Scientist: The target is the galactitol-specific EIIB component of the PTS system: MKKLNVLVACGAGIATSTVVMKKVEDLFAENNIDANLIQIKIAEAASKQDDADMLISTTVLPTEYKIPAIKAMGFLTGLGVDKLQDEILTKAREIQAQ

The starting nanobody, numbered sequentially along its chain, is: QVQLVESGGGMVQPGGSLRLSCAASGFTFSDAWMSWVRRAPGKGPEWVSTILDIIGYISYAESVEGRFTISRDNAKNTLYLQMNSLKPEDTALYYCAKDDDESYRAAMAYWGQGTQVTVSS

Folding the sequences together gives this model.
Amino acid sequence: MKKLNVLVACGAGIATSTVVMKKVEDLFAENNIDANLIQIKIAEAASKQDDADMLISTTVLPTEYKIPAIKAMGFLTGLGVDKLQDEILTKAREIQAQ
Amino acid sequence: QVQLVESGGGMVQPGGSLRLSCAASGFTFSDAWMSWVRRAPGKGPEWVSTILDIIGYISYAESVEGRFTISRDNAKNTLYLQMNSLKPEDTALYYCAKDDDESYRAAMAYWGQGTQVTVSS
């Protein structure tokens, strides 16, 4: 199985990035997705996307990227978590099937 | 219909301050993730800051942290960006932006026309 490289984009000084990282780690472990999660700053996304499969952001982003980019603020609000998890898993499995 | 109108830009010297405003209408402002994004001449868009009041979420790009402060006045449906200690690198067209509530795509869906900030001697 392909090990995914997943960027988790956060703003400077934000404490909630640990929460999102843990929730994505647990989601992938529960669903047998082997992934390397790398916390980055949002400004780094453009330069780091070439070495990654997927981007998960704790906030909205200023542009489209070459890799799939999903907003994960639902993990912070607790709203729409099931659908957010389904979207993340769907994208992860699509990438693995390539 | 979502409308976002930025104002408050201008010319200032390095070290100066400006406060940008964004008048919002057409949606429930108090529930919305609101952001500032900027475009410097010849460059792509750069995320600056995001706020969501209901969970106390505020975040900044590293390049502006400690100098810029995002805030909002929900009674006036207005978003603010207080910019202190301005540098020539902050010269850009500044946009107020709102996410698309109906999509998991991370890119912002709604933008204002922008307000120009120029920092030069």

Colleague: Nothing here rests on measurement; all structures and effects on binding are predicted.

Scientist: Does the variant with W33V and A106D gain or lose affinity compared with the starting design?

Colleague: It loses a great deal of predicted affinity. Originally, W33 in CDR1 rests against the target's M73. A106 in CDR3 nestles among target residues L61, A69, I70 and K71, making backbone hydrogen bonds with the first two. The variant has no reliable placement. Burying a charge at 106 may be costly, but the two changes cannot be separated.

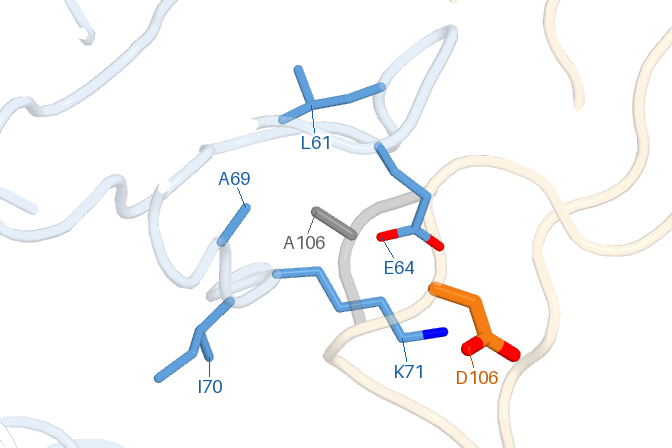
A106D laid onto the earlier pose, with the old side chain gray, the new one orange, and target residues including L61, A69 and K71 blue. Each close-up shows one of several predicted models, with close polar atoms joined by dashes; only those that persist from model to model count as bonds in the text.

Scientist: If W33E, R105P and A109T were adopted, would they be worth keeping?

Colleague: No, predicted binding declines sharply, and no dependable complex emerges. In CDR3, R105 forms a salt bridge with the target's E64, while A109 has no lasting contact. Proline cannot make that bridge and restricts the backbone, which may contribute.

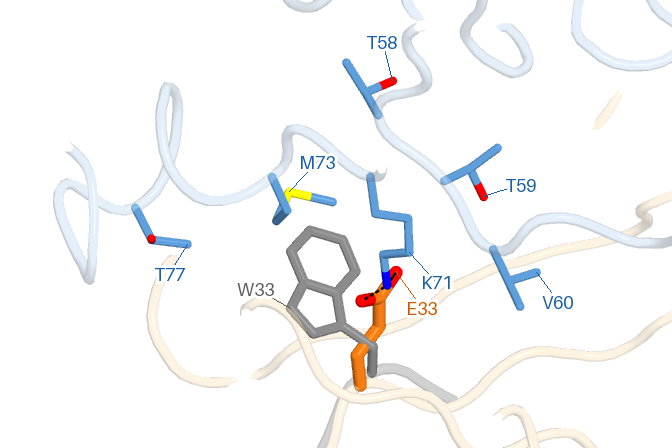
W33E near target residues T59, V60, K71 and M73.

Scientist: Do W33L, D99P and R105L together hurt or help binding?

Colleague: They hurt badly in the prediction, leaving the binding arrangement uncertain. D99 in CDR3 normally touches the target's V60 and pairs with its K71. Replacing both D99 and R105 with uncharged residues removes two salt bridges, a plausible cost.

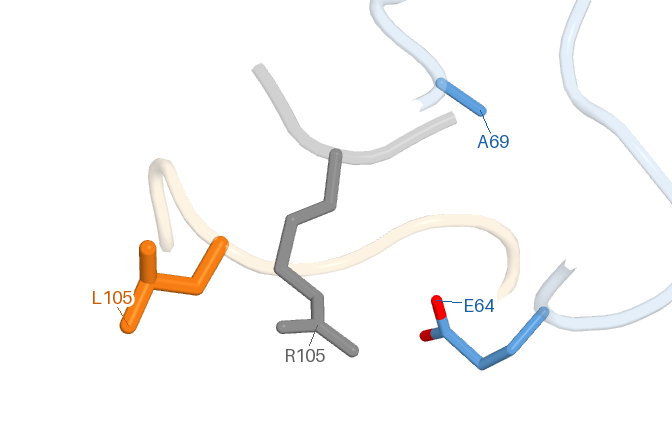
R105L laid onto the earlier pose, beside target residues E64 and A69.

Scientist: Might the variant with W33E and A107V bind more poorly?

Colleague: No, it is predicted to bind better and becomes the running best. Where tryptophan lay against the target's M73, E33 hydrogen-bonds to its T59 and forms a salt bridge with its K71. V107 in CDR3 keeps alanine's contact with target E64 and also reaches T63. The binder's L52 and Y57 now cover M73, although its D100 and S103 lose their backbone hydrogen bonds to K71. Both charge pairing and fuller packing may help.

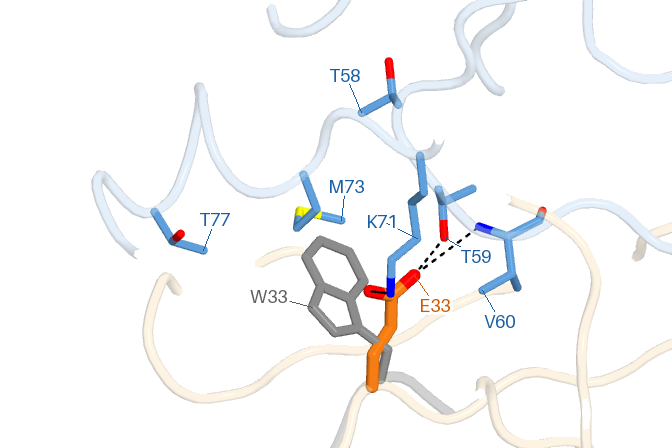
W33E with target residues T59, K71 and M73.

Scientist: If we make A106Y on that design, do we lose affinity?

Colleague: Yes, predicted affinity falls steeply, and the binder cannot be placed with confidence. Alanine's methyl group fits where the binder's backbone meets the target's L61 and A69. A tyrosine ring probably leaves no room for that close approach.

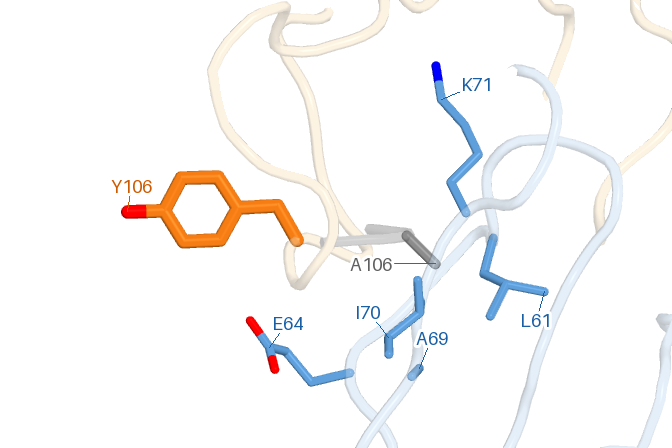
A106Y laid onto the earlier pose, among target residues L61, A69, I70 and K71.

Scientist: Does combining E33W and D99W gain or lose affinity?

Colleague: It loses heavily in the prediction, with no trustworthy pose. Both of these acids form salt bridges with the target's K71. Two bulky, neutral rings would deprive that lysine of its partners and might crowd it too.

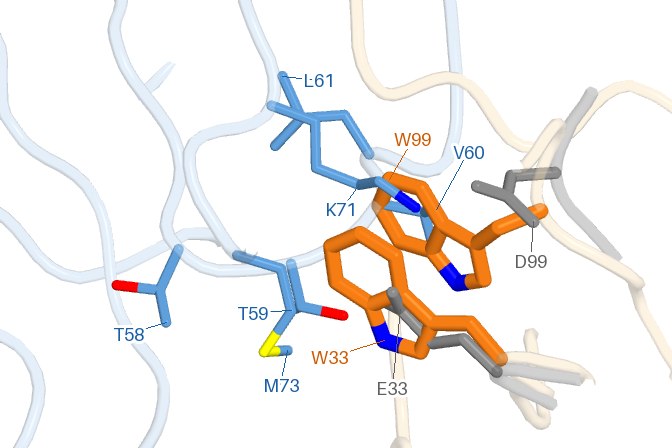
E33W and D99W laid onto the earlier pose, near target residues T59, V60 and K71.

Scientist: Would Y57L, Y104E and A106I be worth adopting?

Colleague: No, modelled binding is far worse, and the new contacts are uncertain. Y57 in CDR2 lies against target residues T16, T58, M73 and L76, and Y104 in CDR3 against the target's K83 and L84. This step removes both rings and puts a branched side chain in alanine's snug site; any of these could matter.

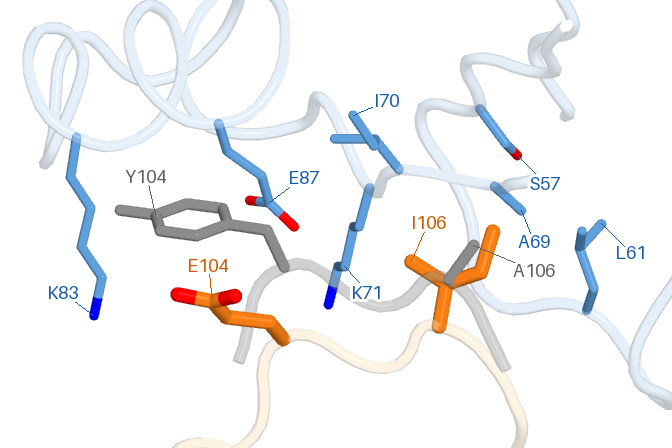
A106I and Y104E with target residues L61, A69, K71, K83 and E87.

Scientist: Does Y104H alone hurt or help?

Colleague: Neither; predicted binding is about the same, so the running best keeps tyrosine. Histidine preserves the backbone hydrogen bond with target K71 and the packing against K83 and L84. It trades a hydrogen bond to the target's G80 backbone for one to E87, while the binder's M108 loses its backbone bond with target L61. A smaller, polar ring seems adequate here.

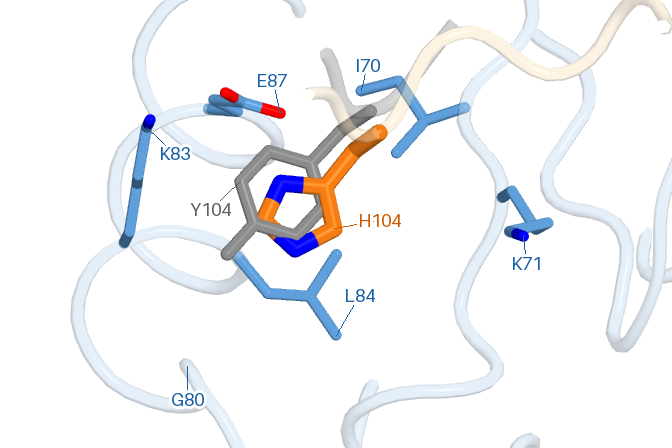
Y104H beside target residues K71, G80, K83, L84 and E87.

Scientist: Should we expect poorer binding with E33D, D99Y and Y104P?

Colleague: Yes, much poorer binding is expected, and no convincing complex forms. One acid facing the target's K71 is shortened and the other removed. Proline at 104 also lacks an amide hydrogen, so it could disrupt the backbone pairing with that same lysine.

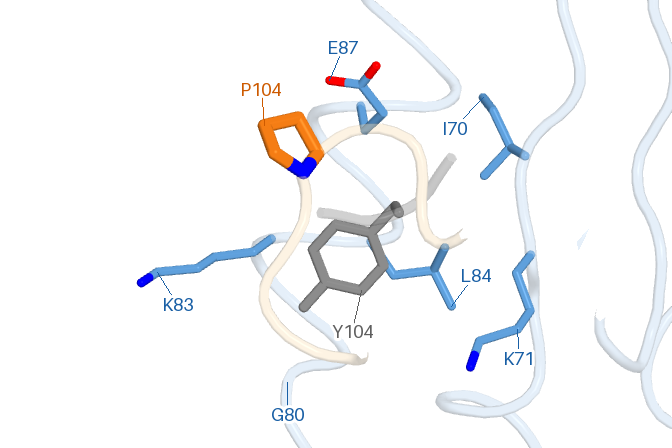
Y104P laid onto the earlier pose, near target residues K71, K83 and L84.

Scientist: If we make T50M and A106M, does affinity drop?

Colleague: Yes, computed affinity drops a long way, without a reliable pose. T50 in CDR2 touches and hydrogen-bonds to the target's T59, and methionine has no hydroxyl to offer. At 106, methionine may be too long to fit beside target L61 and A69.

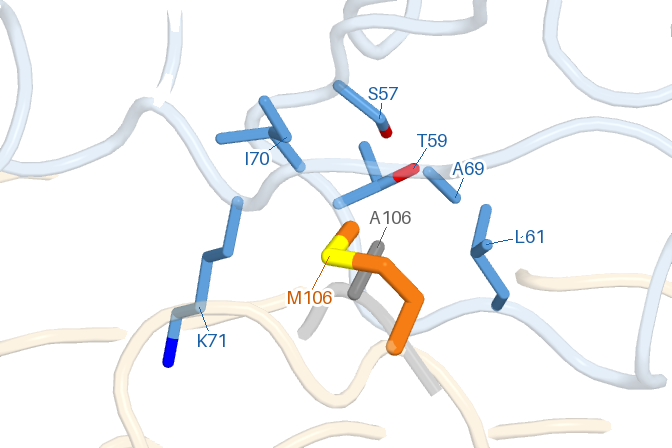
A106M among target residues L61, A69, I70 and K71.

Scientist: Does E33W with Y104H gain or lose against the running best?

Colleague: It loses much of its predicted affinity, and its placement is unclear. Histidine alone is tolerated, so suspicion falls on losing E33's bonds to target T59 and K71. Still, the starting design accommodates W33, so the combination may matter.

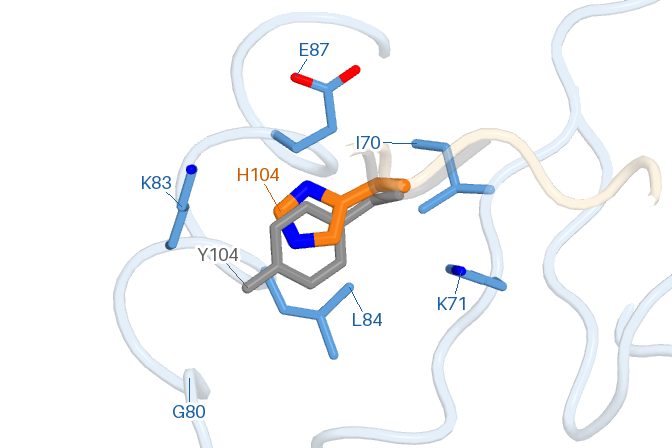
Y104H with target residues K71, K83, L84 and E87.

Scientist: Would E33A by itself be worth keeping?

Colleague: No, predicted binding declines, so E33 stays. Alanine makes no lasting contact, giving up the hydrogen bond to target T59 and the salt bridge to K71. The binder's D100 and S103 regain backbone bonds to that lysine, apparently without compensating. This suggests the glutamate itself contributes.

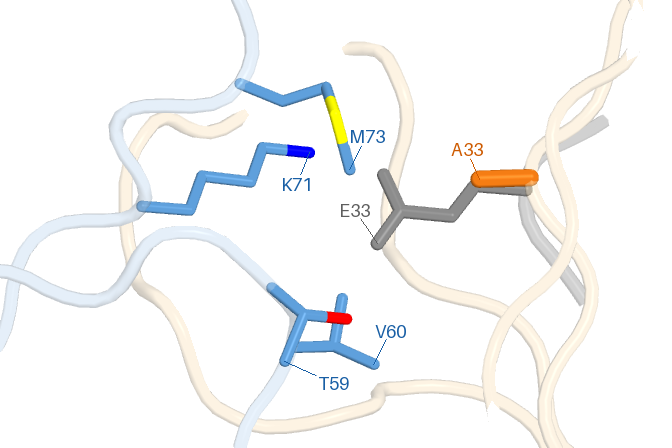
E33A near target residues T59, V60, K71 and M73.

Scientist: Tell me whether S59E hurts or helps.

Colleague: It helps predicted binding and joins the running best. The binder's S59, in CDR2, has no steady partner, whereas glutamate hydrogen-bonds to the target's T16 and the backbone of its G11. The longer side chain seems to reach donors that serine cannot. The binder's P45 and Y57 also pick up contacts with target T63 and T59, respectively.

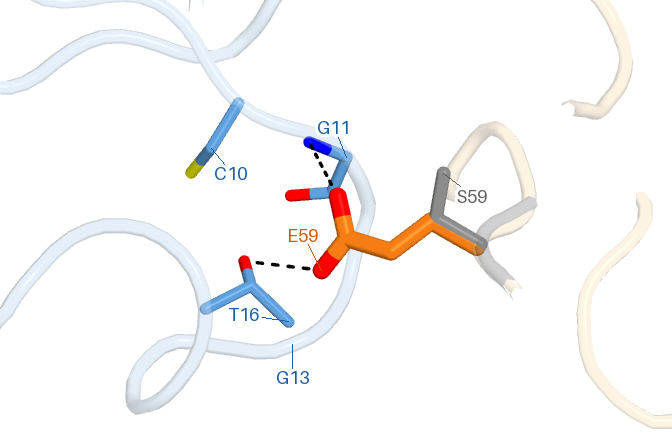
S59E beside target residues C10, G11, G13 and T16.

Scientist: Might Y57F, E102R and M108D weaken binding?

Colleague: No, stronger binding is predicted, and all three carry forward. F57 keeps tyrosine's contacts with target T59, M73 and L76 and adds T16, so the hydroxyl looks dispensable. In CDR3, neither residue at 102 has a steady contact, and D108 only grazes target V60 and K71, where methionine packed against V60.

The binder's E33 exchanges its T59 hydrogen bond and K71 salt bridge for a bond to V60's backbone, while its D100 and S103 gain backbone bonds to K71. These mixed shifts do not clearly explain the gain.

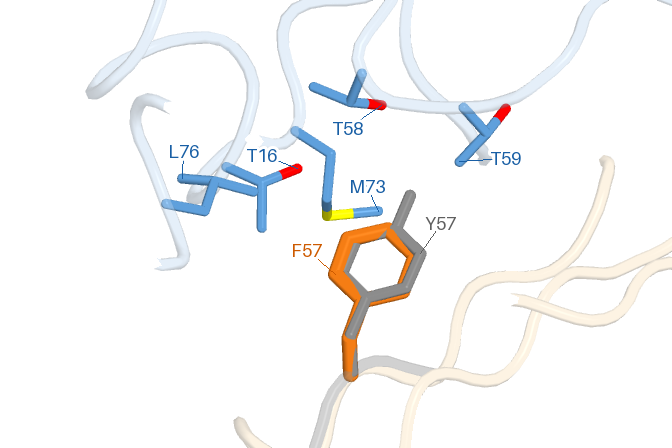
Y57F with target residues T16, T59, M73 and L76.

Scientist: If we make I55W, D108W and A109M, do we lose affinity?

Colleague: Yes, predicted affinity falls sharply. I55 in CDR2 touches target L76 and T77, but tryptophan retains only T77. W108 finds no steady partner, though M109 settles against target V60 and P62, and the binder's E33 recovers its bonds to T59 and K71. The large rings may fit poorly, but no single change can be blamed.

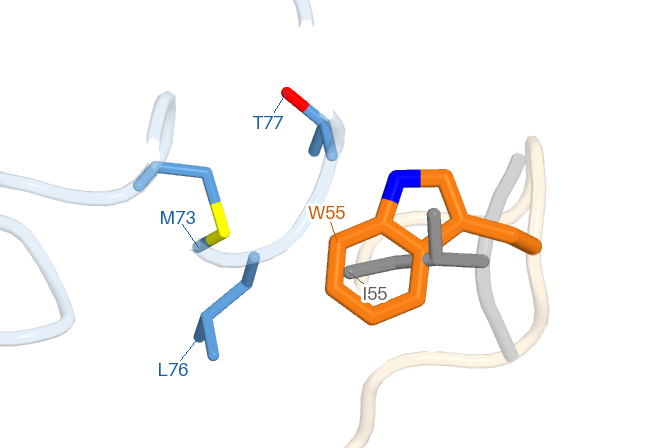
I55W near target residues M73, L76 and T77.

Scientist: Does the variant with S103Y and Y104L gain or lose affinity?

Colleague: It suffers a large predicted loss and has no dependable pose. Both original residues use their backbones to bond with the target's K71, and Y104 lies along the target helix at K83, L84 and E87. Adding bulk at 103 while removing the ring at 104 may unsettle this stretch of CDR3.

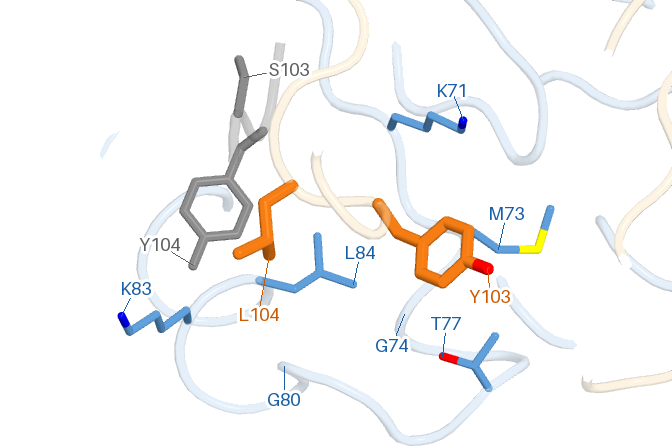
Y104L and S103Y with target residues K71, M73, K83 and L84.

Scientist: If D101E and D108P were adopted, would they earn their place?

Colleague: Yes, modelled binding improves, and both enter the running best. P108 rests against target V60, which aspartate only brushed; a nonpolar ring plausibly suits valine better. In the same loop, residue 101 shifts its faint contact from target K71 to T77 and L79. The binder's E33 regains its T59 hydrogen bond and K71 salt bridge, while its S103 loses a backbone bond to K71. Either change could be responsible.

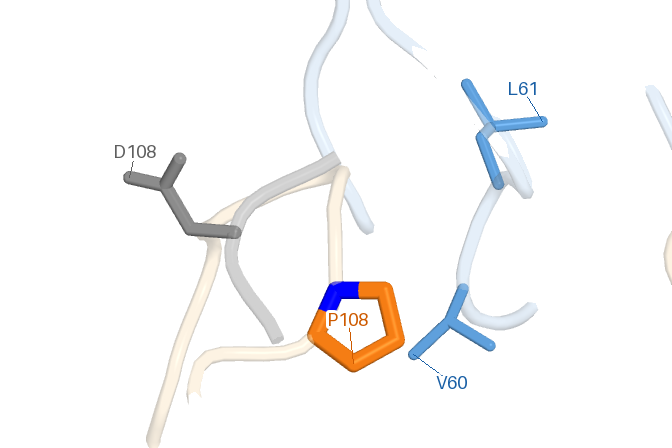
D108P beside target residues V60 and L61.

Scientist: Do E59Y and P108N hurt or help?

Colleague: They hurt predicted binding severely, leaving the complex unresolved. Tyrosine replaces the carboxylate that bonds to target G11 and T16, and asparagine puts a polar group where proline meets target V60. Both could contribute.

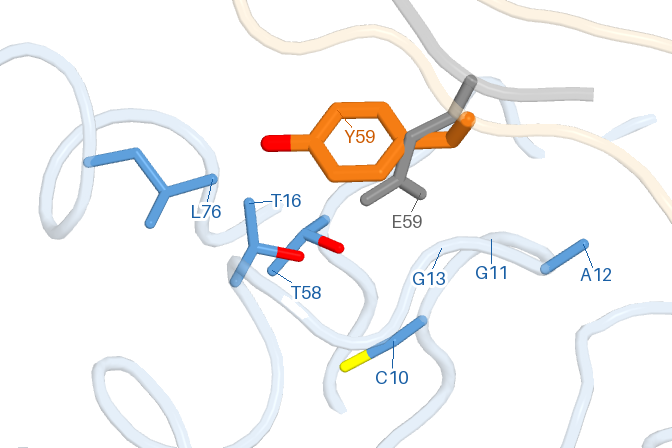
E59Y near target residues G11, A12, G13 and T16.

Scientist: Might E101I be expected to bind more poorly?

Colleague: No, predicted binding is similar, and E101 stays. Isoleucine packs against the target's L79, where glutamate only skims T77 and L79. The added hydrophobic contact brings no evident benefit.

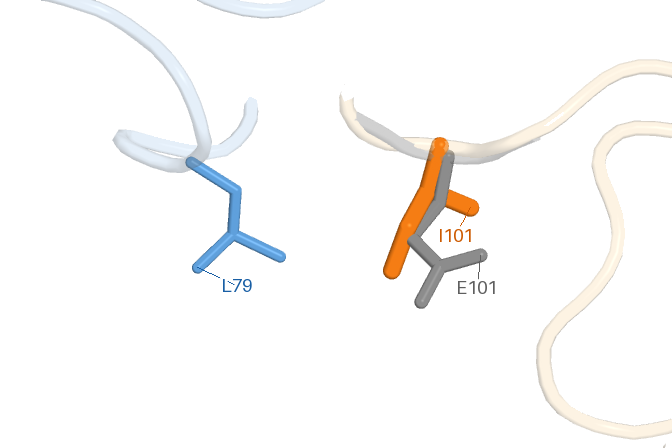
E101I beside target residue L79.

Scientist: Which design comes out best overall?

Colleague: The one carrying W33E, Y57F, S59E, D101E, E102R, A107V and M108P. It is predicted to bind far better than the start, with a confidently modelled interface. Its sequence is: QVQLVESGGGMVQPGGSLRLSCAASGFTFSDAEMSWVRRAPGKGPEWVSTILDIIGFIEYAESVEGRFTISRDNAKNTLYLQMNSLKPEDTALYYCAKDDERSYRAVPAYWGQGTQVTVSS

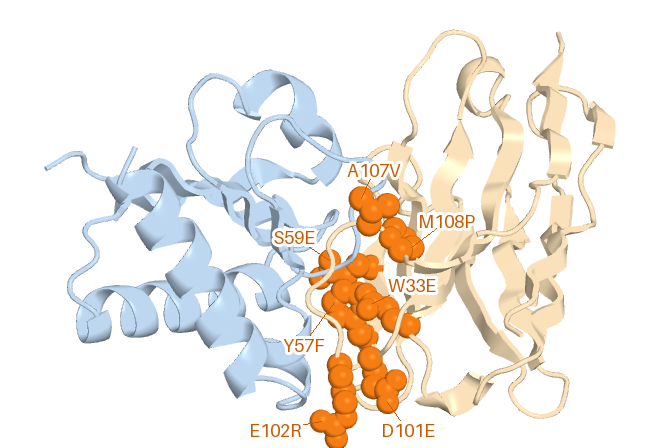
The whole final complex, with the target pale blue, the binder pale orange, and side chains that differ from the start as orange spheres.

Scientist: So what does this target want from a binder?

Colleague: The predictions favor glutamate at binder position 33, reaching target T59 and K71, and at binder position 59, reaching target G11 and T16. Single changes support both. D99 supplies a second acid for K71. They also favor a small alanine at 106, tucked against target L61 and A69, and a ring at 104, tyrosine or histidine, along the target's K83 to E87 helix.

The surrounding contacts are less directly tested. The binder's L52, I55 and F57 give nonpolar cover to the target patch around M73 and L76, its T50 hydrogen-bonds to target T59, and its compact V107 and P108 meet the target loop from V60 to E64. Framework residues V37, P45 and W47 gather around the target's P62.

The predictions argue against enlarging residue 106 or trimming 33 to alanine. On the weaker evidence of combined changes, they also discourage replacing D99 or R105, removing the ring at 104, and putting tryptophan at 55 or 108.